The target is a bactofilin family protein from Campylobacter, possibly a single domain of it.

Target sequence: PTSSSSTETTVINSGSRIEGKFNIASMLQVDGELSRIIHSESIVVIGKNGNLKGEIQADKILVNGYYEGQLEANSLEILAGGVVNGEVSTQKIS

Starting antibody Fv, with the heavy and light chains each numbered sequentially: VH: EVQLVESGGGLVQPGGSLRLSCAASEFSPSALKDSWVRQAPGKGLEWVSVIFRSGNTNYADSVKGRFTISRDNSKNTLYLQMNSLRAEDTGVYYCARKESDDSYYWGQGTLVTVSS VL: DIQMTQSPSSLSASVGDRVTITCQASQDIDKYLNWYQQKPGKAPKLLIFDATSLKTGVPSRFSASGSGTDFTFTISSLQPEDIATYYCHQDRILSSTFGQGTRLEIK

Predicted structure:
Amino acid sequence: PTSSSSTETTVINSGSRIEGKFNIASMLQVDGELSRIIHSESIVVIGKNGNLKGEIQADKILVNGYYEGQLEANSLEILAGGVVNGEVSTQKIS
Amino acid sequence: EVQLVESGGGLVQPGGSLRLSCAASEFSPSALKDSWVRQAPGKGLEWVSVIFRSGNTNYADSVKGRFTISRDNSKNTLYLQMNSLRAEDTGVYYCARKESDDSYYWGQGTLVTVSS
Amino acid sequence: DIQMTQSPSSLSASVGDRVTITCQASQDIDKYLNWYQQKPGKAPKLLIFDATSLKTGVPSRFSASGSGTDFTFTISSLQPEDIATYYCHQDRILSSTFGQGTRLEIK
């Protein structure tokens, strides 16, 4: 398959604890702890055990774990068990 | 480096309308948000409105319902439509583009005077 | 809404003096704070971002510290070209608030 049709994923595995400024072009899966500033051009997924604190700007955000801070996105989906604590700016919430 | 140039300011009576433009020298797909910030004569800076990469917008309470921020990406131009203007809206209006936490670009400002 | 209280509102000092300006946030803003310099008739110029980080090209006499609610901006040795108004700026993705400014003059 060509790279133009592929979906690339950056994964923060469980047990990882990373703080910083992140510019991610592809999908980001957070299963560990990530904090500070997250800018994505695509989808950010906070997995069931994931913990993200800080600010997110992304196209789409899916929350199955814990998020705290401010987020801006076209869409936000909060899955069963997901928690969003903070301020949200989005066009669509489901 | 992007350059921002505001235009459209002027003298207007209370209750009137103005439309400000902010022309950018280049399109910036990495821009996080574009904002309007104003400064009344002899006073400090006051955030007015923001439009995000997504197209979502937000406004200061003092202007909500009267001002509308918009963007035309094909023209690399940010707009602020100001309706129902009041004397307290008088000031220099800057556009600002946030590219990252260490990259803010500002225009030179355009003066809006609301006076009878 | 987050309010930023800046002190002092004006300050007069001699060339070579150490100048300190403080800024207090009404709630914890972590390190989402900038410091700007604005000269008369000009747009604001970013000096310090992320509370403590000096923007490239800004003279080393400028520095800042703090996190949470209490922030400090320092000019270690005041120069004539530092005459300006200085603003702290809370800037998170969804919100932006400026302090009321500190007008700095040379004696």
């Amino acid at each position: 398959p060509t790279s133009s049709s592929s979906t690339e994923t950056t994964v923060i595995n469980s047990g990882s604890r990373i703080e910083g400024k992140f510019n991610i072009a592809s999908m980001l899966q957070v299963d560990g702890e990530l904090s500070r500033i997250i800018h994505s051009e695509s989808i950010v997924v906070i997995g069931k055990n994931g913990n993200l604190k800080g600010e997110i700007q992304a196209d789409k955000i899916l929350v199955n774990g814990y998020y705290e801070g401010q987020l801006e996105a076209n869409s936000l989906e909060i899955l069963a068990g997901g928690v969003v604590n903070g301020e949200v700016s989005t066009q669509k919430i489901s | 480096e992007v350059q921002l140039v505001e235009s459209g300011g002027g003298l207007v009576q209370p209750g009137g309308s103005l439309r400000l433009s902010c022309a950018a020298s280049e399109f910036s797909p990495s821009a996080l948000k574009d904002s309007w910030v104003r400064q009344a004569p002899g006073k400090g800076l006051e955030w007015v409105s923001v439009i995000f990469r997504s197209g979502n917008t937000n406004y200061a309470d003092s202007v909500k319902g009267r001002f509308t921020i918009s963007r035309d990406n094909s023209k690399n131009t940010l707009y602020l439509q100001m309706n129902s203007l009041r004397a307290e809206d008088t000031g220099v209006y800057y556009c600002a583009r946030k590219e990252s936490d260490d990259s803010y670009y500002w225009g030179q400002g355009t003066l809006v005077t609301v006076s009878s | 809404d987050i309010q930023m209280t800046q002190s002092p509102s004006s300050l007069s000092a001699s060339v070579g003096d150490r100048v300190t300006i403080t800024c207090q946030a009404s709630q914890d803003i972590d390190k989402y704070l900038n410091w700007y310099q604005q000269k008369p008739g000009k747009a604001p110029k970013l000096l310090i971002f992320d509370a403590t980080s000096l923007k490239t090209g800004v003279p080393s006499r400028f520095s800042a510290s703090g996190s949470g609610t209490d922030f400090t901006f320092t000019i270690s040795s005041l120069q004539p070209e530092d005459i300006a108004t200085y603003y702290c700026h809370q800037d998170r993705i969804l919100s932006s608030t400026f302090g009321q400014g500190t007008r700095l003059e040379i004696k």

All structures and binding effects described here, however plausible, are computed predictions rather than measurements.

## Round 1: light I93N

Swapped into the starting design, the first reference, light I93N is predicted to impair binding severely. In CDR-L3, I93 lies against target E55 and Q70 and hydrogen-bonds to E55 through its backbone. The variant cannot be placed reliably on the target, so its contacts are unknown. A small polar amide is probably a poor cover for the aliphatic parts of those side chains.

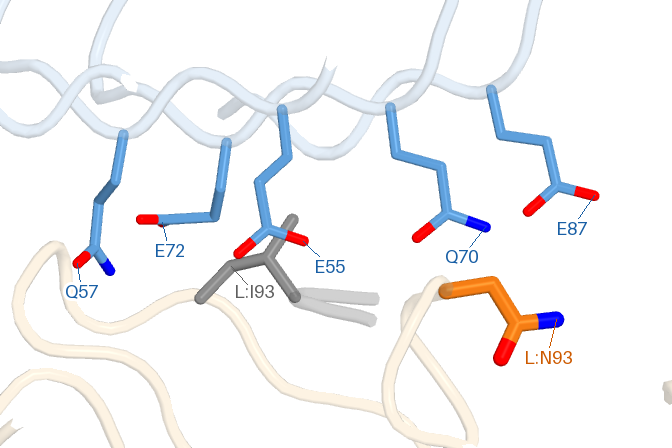
Light I93N laid onto the earlier pose near target E55, Q57 and Q70, with the old side chain gray, the new one orange and target residues blue. The close-ups each come from a single predicted structure, whose polar contacts are dashed; a bond that most other predictions lack is treated as absent in the text.

## Round 2: heavy G55V

Heavy G55V is evaluated for its effect on binding, and the prediction is strongly unfavorable. G55, in CDR-H2, only grazes target Q91, and valine leaves the complex without a dependable model. The loop may need glycine's conformational freedom, or lack room for a branched side chain. The reference stands.

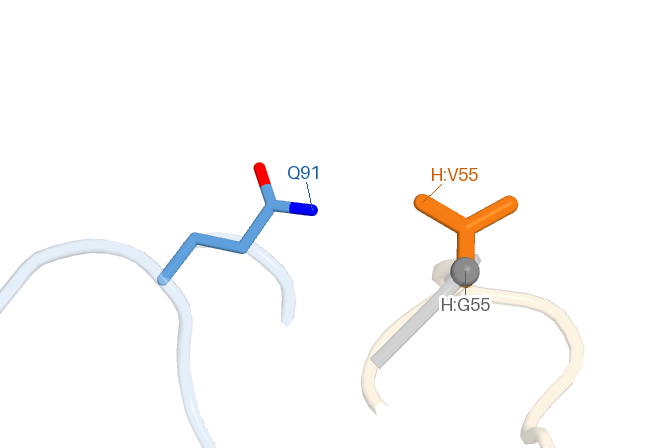
Heavy G55V beside target Q91.

## Round 3: light I93L

The modeled complex suggests that light I93L tightens binding relative to the reference. Leucine retains the contacts with target E55 and Q70, extends to Q57 and L71, and adds a backbone hydrogen bond to Q70. Heavy R53 loses a hydrogen bond to the target S40 backbone, and light L94 loses contact with E72. Moving the branch one carbon outward appears to fit this surface better while keeping the position hydrophobic. This variant becomes the reference.

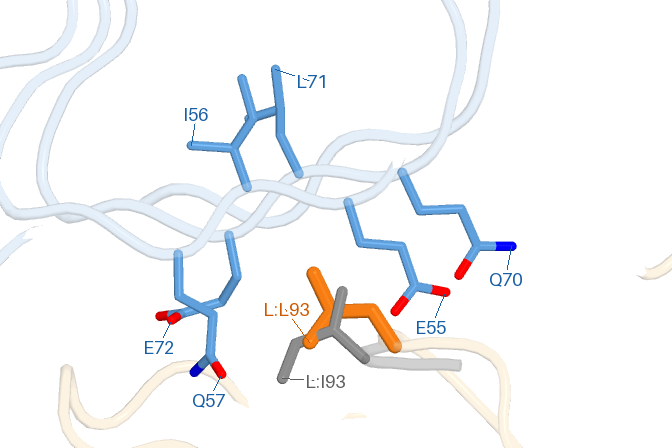
Light I93L among target E55, Q57, Q70 and L71.

## Round 4: light L93D

The binder with light L93D is predicted to be a much weaker hit than the reference. Leucine's contacts with target E55, Q57, Q70 and L71 give way to an uncertain binding geometry. Aspartate may be repelled by E55, but neutral asparagine also fares badly, so loss of nonpolar bulk is the likelier shared cause. L93 is retained.

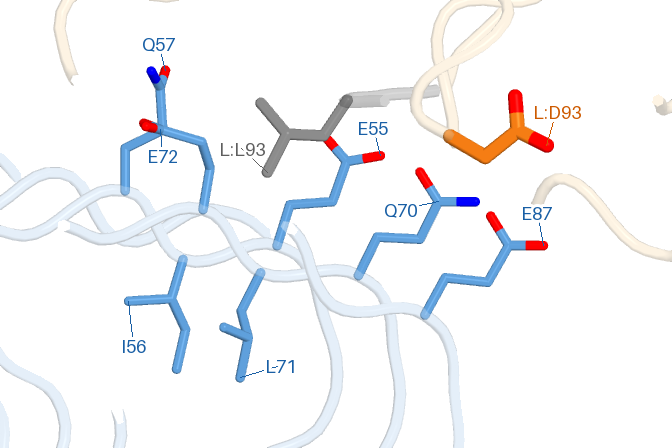
Light L93D laid onto the earlier pose near target E55, Q57, Q70 and L71.

## Round 5: heavy S54L

Introduced into the reference, heavy S54L is expected to impair binding. The CDR-H2 serine hydrogen-bonds to target E72, whereas leucine bonds to it through the backbone and rests against E72 and A73. Heavy N56 gains a backbone bond to E72 but loses its bond to the S89 backbone and its packing with Q91. Light Y32 loses its bond to the R36 backbone, while heavy R53 gains contact with Q57. A small hydroxyl seems to suit this polar patch better than added bulk, and S54 stays.

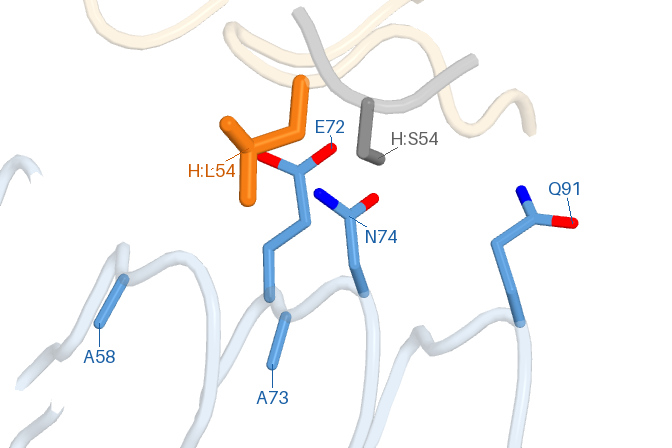
Heavy S54L near target E72, A73 and N74.

## Round 6: light Y32F

When light Y32F is assessed for binding, the computed call is neutral. Removing the hydroxyl from this CDR-L1 residue eliminates a hydrogen bond to the target R36 backbone, but the ring still lies against I37 and E55. That bond therefore appears dispensable. The reference keeps Y32.

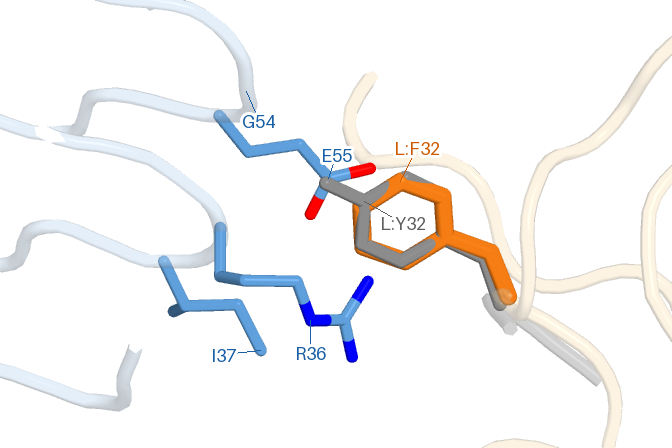
Light Y32F with target R36, I37 and E55.

## Round 7: heavy S100L

Modeling suggests that heavy S100L strengthens binding over the reference. The CDR-H3 serine has no persistent target contact, while leucine reaches H39, plausibly burying some of its ring surface. The salt bridge to target K21 passes from heavy D101 to D102, and light D50 loses its salt bridge to R36. The benefit may thus reflect both new packing and a shifted loop. S100L is carried forward in the new reference.

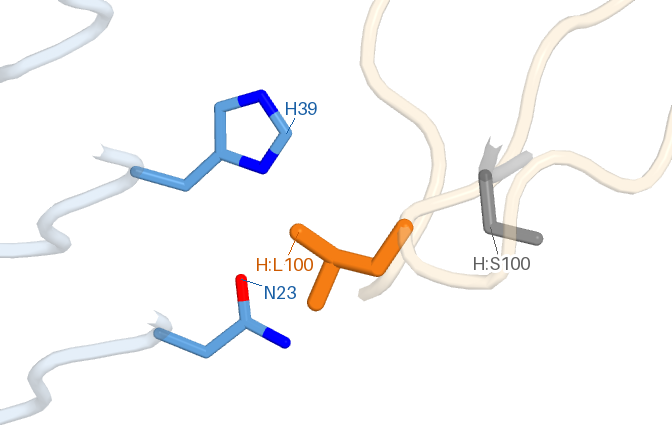
Heavy S100L near target N23 and H39.

## Round 8: heavy D101R

With heavy D101R, the binder is a weaker predicted hit than the reference. Neither residue at this CDR-H3 position touches the target consistently, so direct contacts do not explain the decline. A positive charge may be unwelcome next to the pairing of heavy D102 with target K21. D101 is kept.

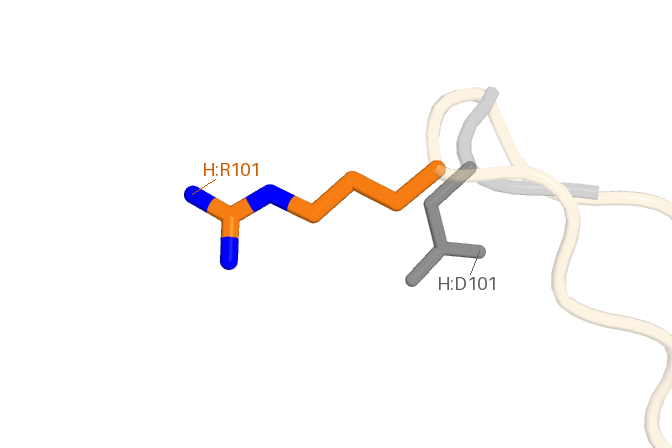
Heavy D101R, with no target residue close enough to be drawn.

## Round 9: light I29D

Placed in the reference, light I29D is predicted to boost binding. This CDR-L1 position makes no sustained target contact before or after the replacement, and the only new contact is between heavy L100 and target N23. The mechanism is unclear, although an indirect effect on loop shape or local charge is possible. The variant becomes the reference.

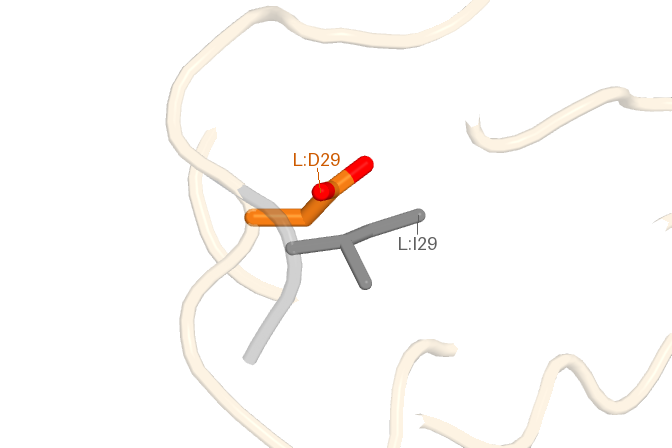
Light I29D, with no target residue within drawing range.

## Round 10: heavy F52R

Evaluation of heavy F52R returns a strongly unfavorable binding prediction. In CDR-H2, arginine preserves phenylalanine's packing against target E72 and adds a salt bridge to it. Heavy R53 and S54 also gain contacts with H39 and E72, respectively. However, heavy N56 loses its hydrogen bonds to the A73 and S89 backbones and its packing with S89. The new charge pair apparently cannot offset this disturbance, and F52 remains.

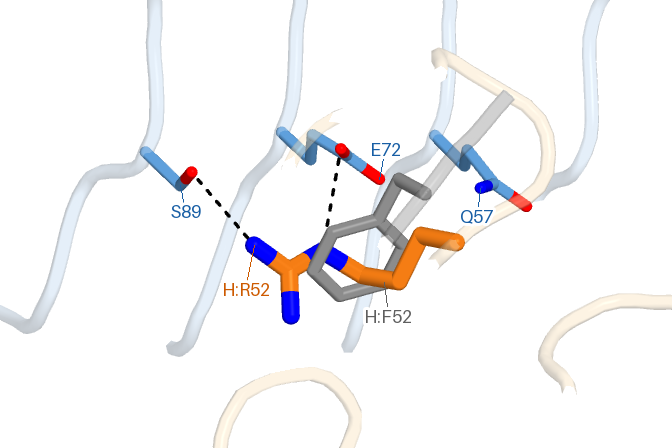
Heavy F52R with target Q57, E72 and S89.

## Round 11: light L94F

The computed complex indicates that light L94F greatly loosens binding compared with the reference. The CDR-L3 leucine lies across target Q70, E87, V88 and S89, with a backbone hydrogen bond to Q70. Phenylalanine keeps that bond and reaches L71 and E72, but leaves V88. Light R92, light L93 and heavy N56 lose packing with Q70, L71 and Q91, respectively. The ring probably fits poorly enough to displace its neighbors, and the replacement is dropped.

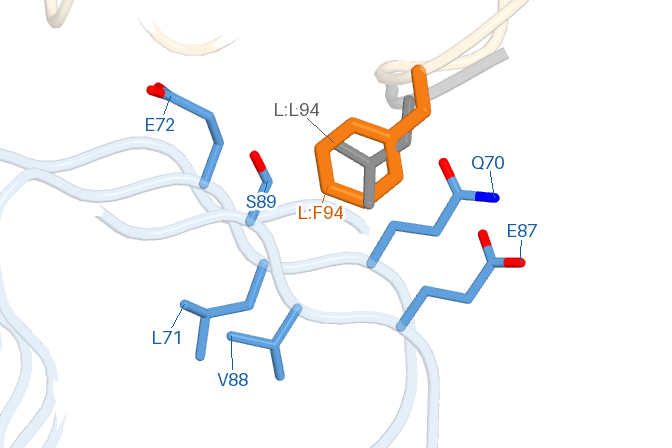
Light L94F among target Q70, L71, E72, E87, V88 and S89.

## Round 12: heavy L100I

The binder carrying heavy L100I is modeled as a hit comparable to the reference. Isoleucine contacts target N23 and H39 just as leucine does. Unlike light position 93, this site seems indifferent to where the side chain branches. The reference is unchanged.

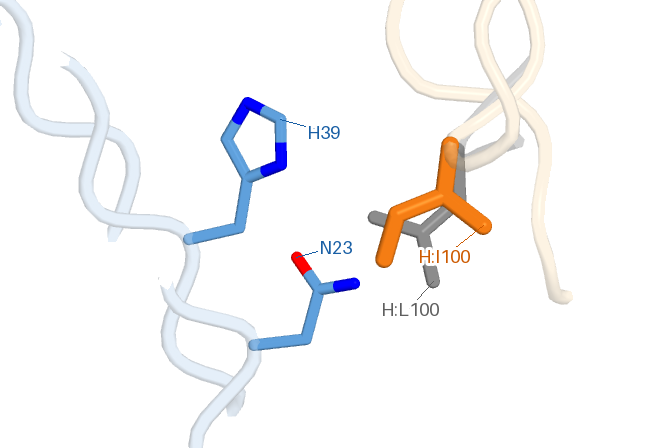
Heavy L100I against target N23 and H39.

## Round 13: light R92G

Substituted into the reference, light R92G is predicted to weaken binding. The CDR-L3 arginine forms a salt bridge with target E55 and lies along Q70, whereas glycine only brushes them. Light Y32 also loses contact with E55, though light L94 gains one with E72. Both the charge and the length of arginine likely help on this acidic patch, and glycine may also make the loop more flexible. R92 is retained.

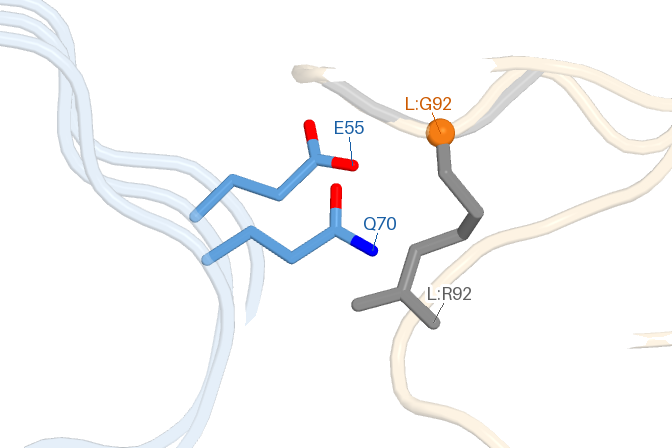
Light R92G near target E55 and Q70.

## Round 14: heavy L100Y

Heavy L100Y is examined for its effect on binding, and the predicted result is neutral. Tyrosine maintains the contacts with target N23 and H39, while heavy L32 gains packing with Q57 and light L94 with E72. The site appears to accept either an aliphatic or an aromatic group, with no evident reward for extra size. L100 stays.

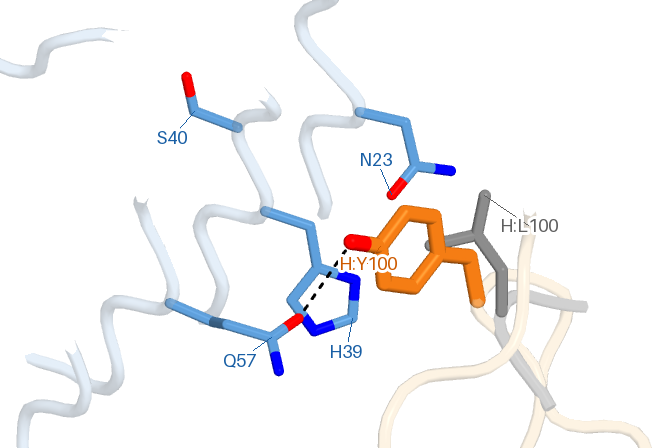
Heavy L100Y with target N23, H39, S40 and Q57.

## Round 15: light L94V

According to the model, light L94V binds far more loosely than the reference. Valine keeps the backbone hydrogen bond to target Q70 and the packing with Q70 and E87, but no longer reaches V88 or S89. Heavy L100 also loses contact with N23. Since both smaller and larger hydrophobic residues are strongly disfavored, the site seems to select for leucine's shape. L94 is kept.

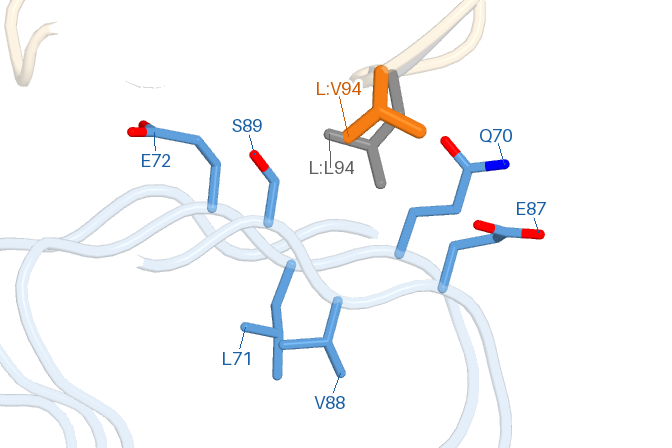
Light L94V near target Q70, E87, V88 and S89.

## Round 16: heavy N56V

The heavy N56V binder is expected to be a weaker hit than the reference. The CDR-H2 asparagine hydrogen-bonds to target E72 and Q91 and to the backbones of A73 and S89. Valine preserves the packing with E72, S89, T90 and Q91 but makes none of these bonds, and light L94 loses contact with V88. Occupying the site is apparently insufficient without an amide to satisfy its polar groups. N56 remains.

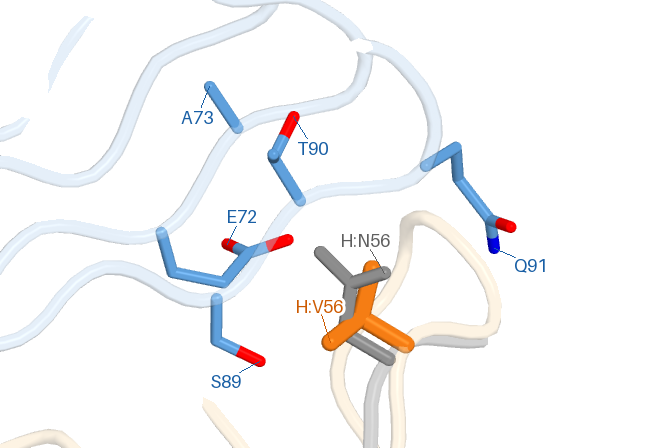
Heavy N56V among target E72, A73, S89, T90 and Q91.

## Round 17: heavy A31S

Added to the reference, heavy A31S leaves predicted binding about the same. Neither alanine nor serine at this CDR-H1 position has a lasting contact with the target. Heavy N56 loses its packing with target Q91 at no evident cost, suggesting that this contact alone matters little. A31 is retained.

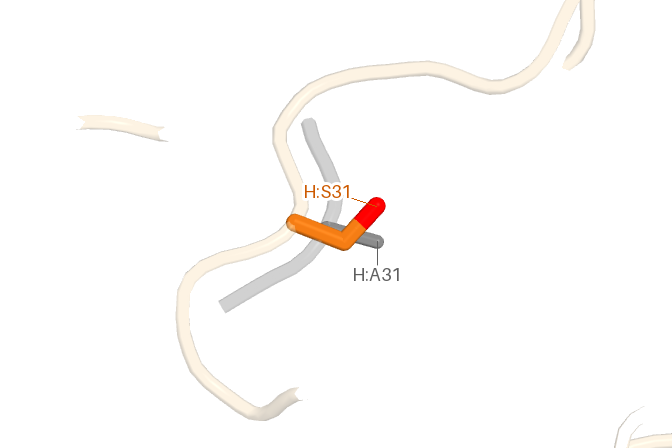
Heavy A31S, with no target residue near enough to be shown.

## Round 18: heavy F52Y

Heavy F52Y is assessed against the reference, and the computed effect on binding is strongly unfavorable. Tyrosine still rests against target E72, and light L94 gains contact with that residue, but heavy N56 loses its packing with S89, as it does with F52R. These modest changes do not fully explain so large a decline. The position may not tolerate a longer side chain with a polar tip. F52 is kept.

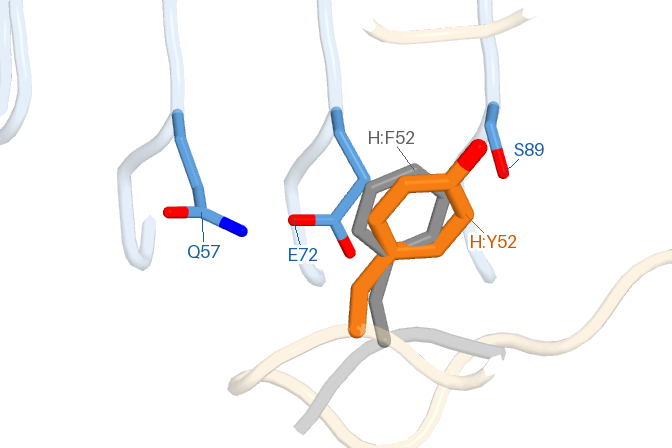
Heavy F52Y with target Q57, E72 and S89.

## Final design

The best design is the reference established in round 9, combining heavy S100L with light I29D/I93L. It is predicted to bind far better than the starting design, and its interface is modeled with confidence.

Final sequence: VH: EVQLVESGGGLVQPGGSLRLSCAASEFSPSALKDSWVRQAPGKGLEWVSVIFRSGNTNYADSVKGRFTISRDNSKNTLYLQMNSLRAEDTGVYYCARKELDDSYYWGQGTLVTVSS VL: DIQMTQSPSSLSASVGDRVTITCQASQDDDKYLNWYQQKPGKAPKLLIFDATSLKTGVPSRFSASGSGTDFTFTISSLQPEDIATYYCHQDRLLSSTFGQGTRLEIK

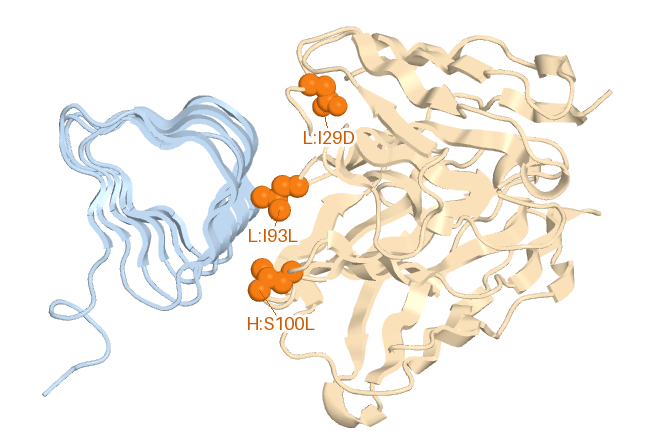
The whole final complex, with the target pale blue, the binder pale orange and side chains that differ from the start shown as orange spheres.

## What the target favors

The predictions favor closely fitted nonpolar side chains on the target's strands, supported by specific polar contacts. In CDR-L3, leucine is preferred at light 93, against target E55, Q70 and L71, and at light 94, across Q70, E87, V88 and S89. Both residues also hydrogen-bond through their backbones. Light R92 supplies a long, positive partner for E55.

Around target E72 and S89 to Q91, the models favor phenylalanine at heavy 52, a small hydroxyl at 54, glycine at 55 and a hydrogen-bonding amide at 56. Target N23 and H39 are more permissive, accepting leucine, isoleucine or tyrosine at heavy 100, and either ring tried at light 32 serves against I37 and E55. Acidic heavy D102 and light D30 pair with target K21 and R36, although neither is varied here. Aspartate is also favored at light 29, for reasons that remain uncertain.

The predictions argue against small polar residues at light 93, valine or phenylalanine at light 94, and removing the side chain at light 92. They also disfavor polar-tipped replacements at heavy 52, branched hydrophobic residues at heavy 54 to 56, and arginine at heavy 101. An added salt bridge or contact is not enough when it unsettles the neighboring interactions.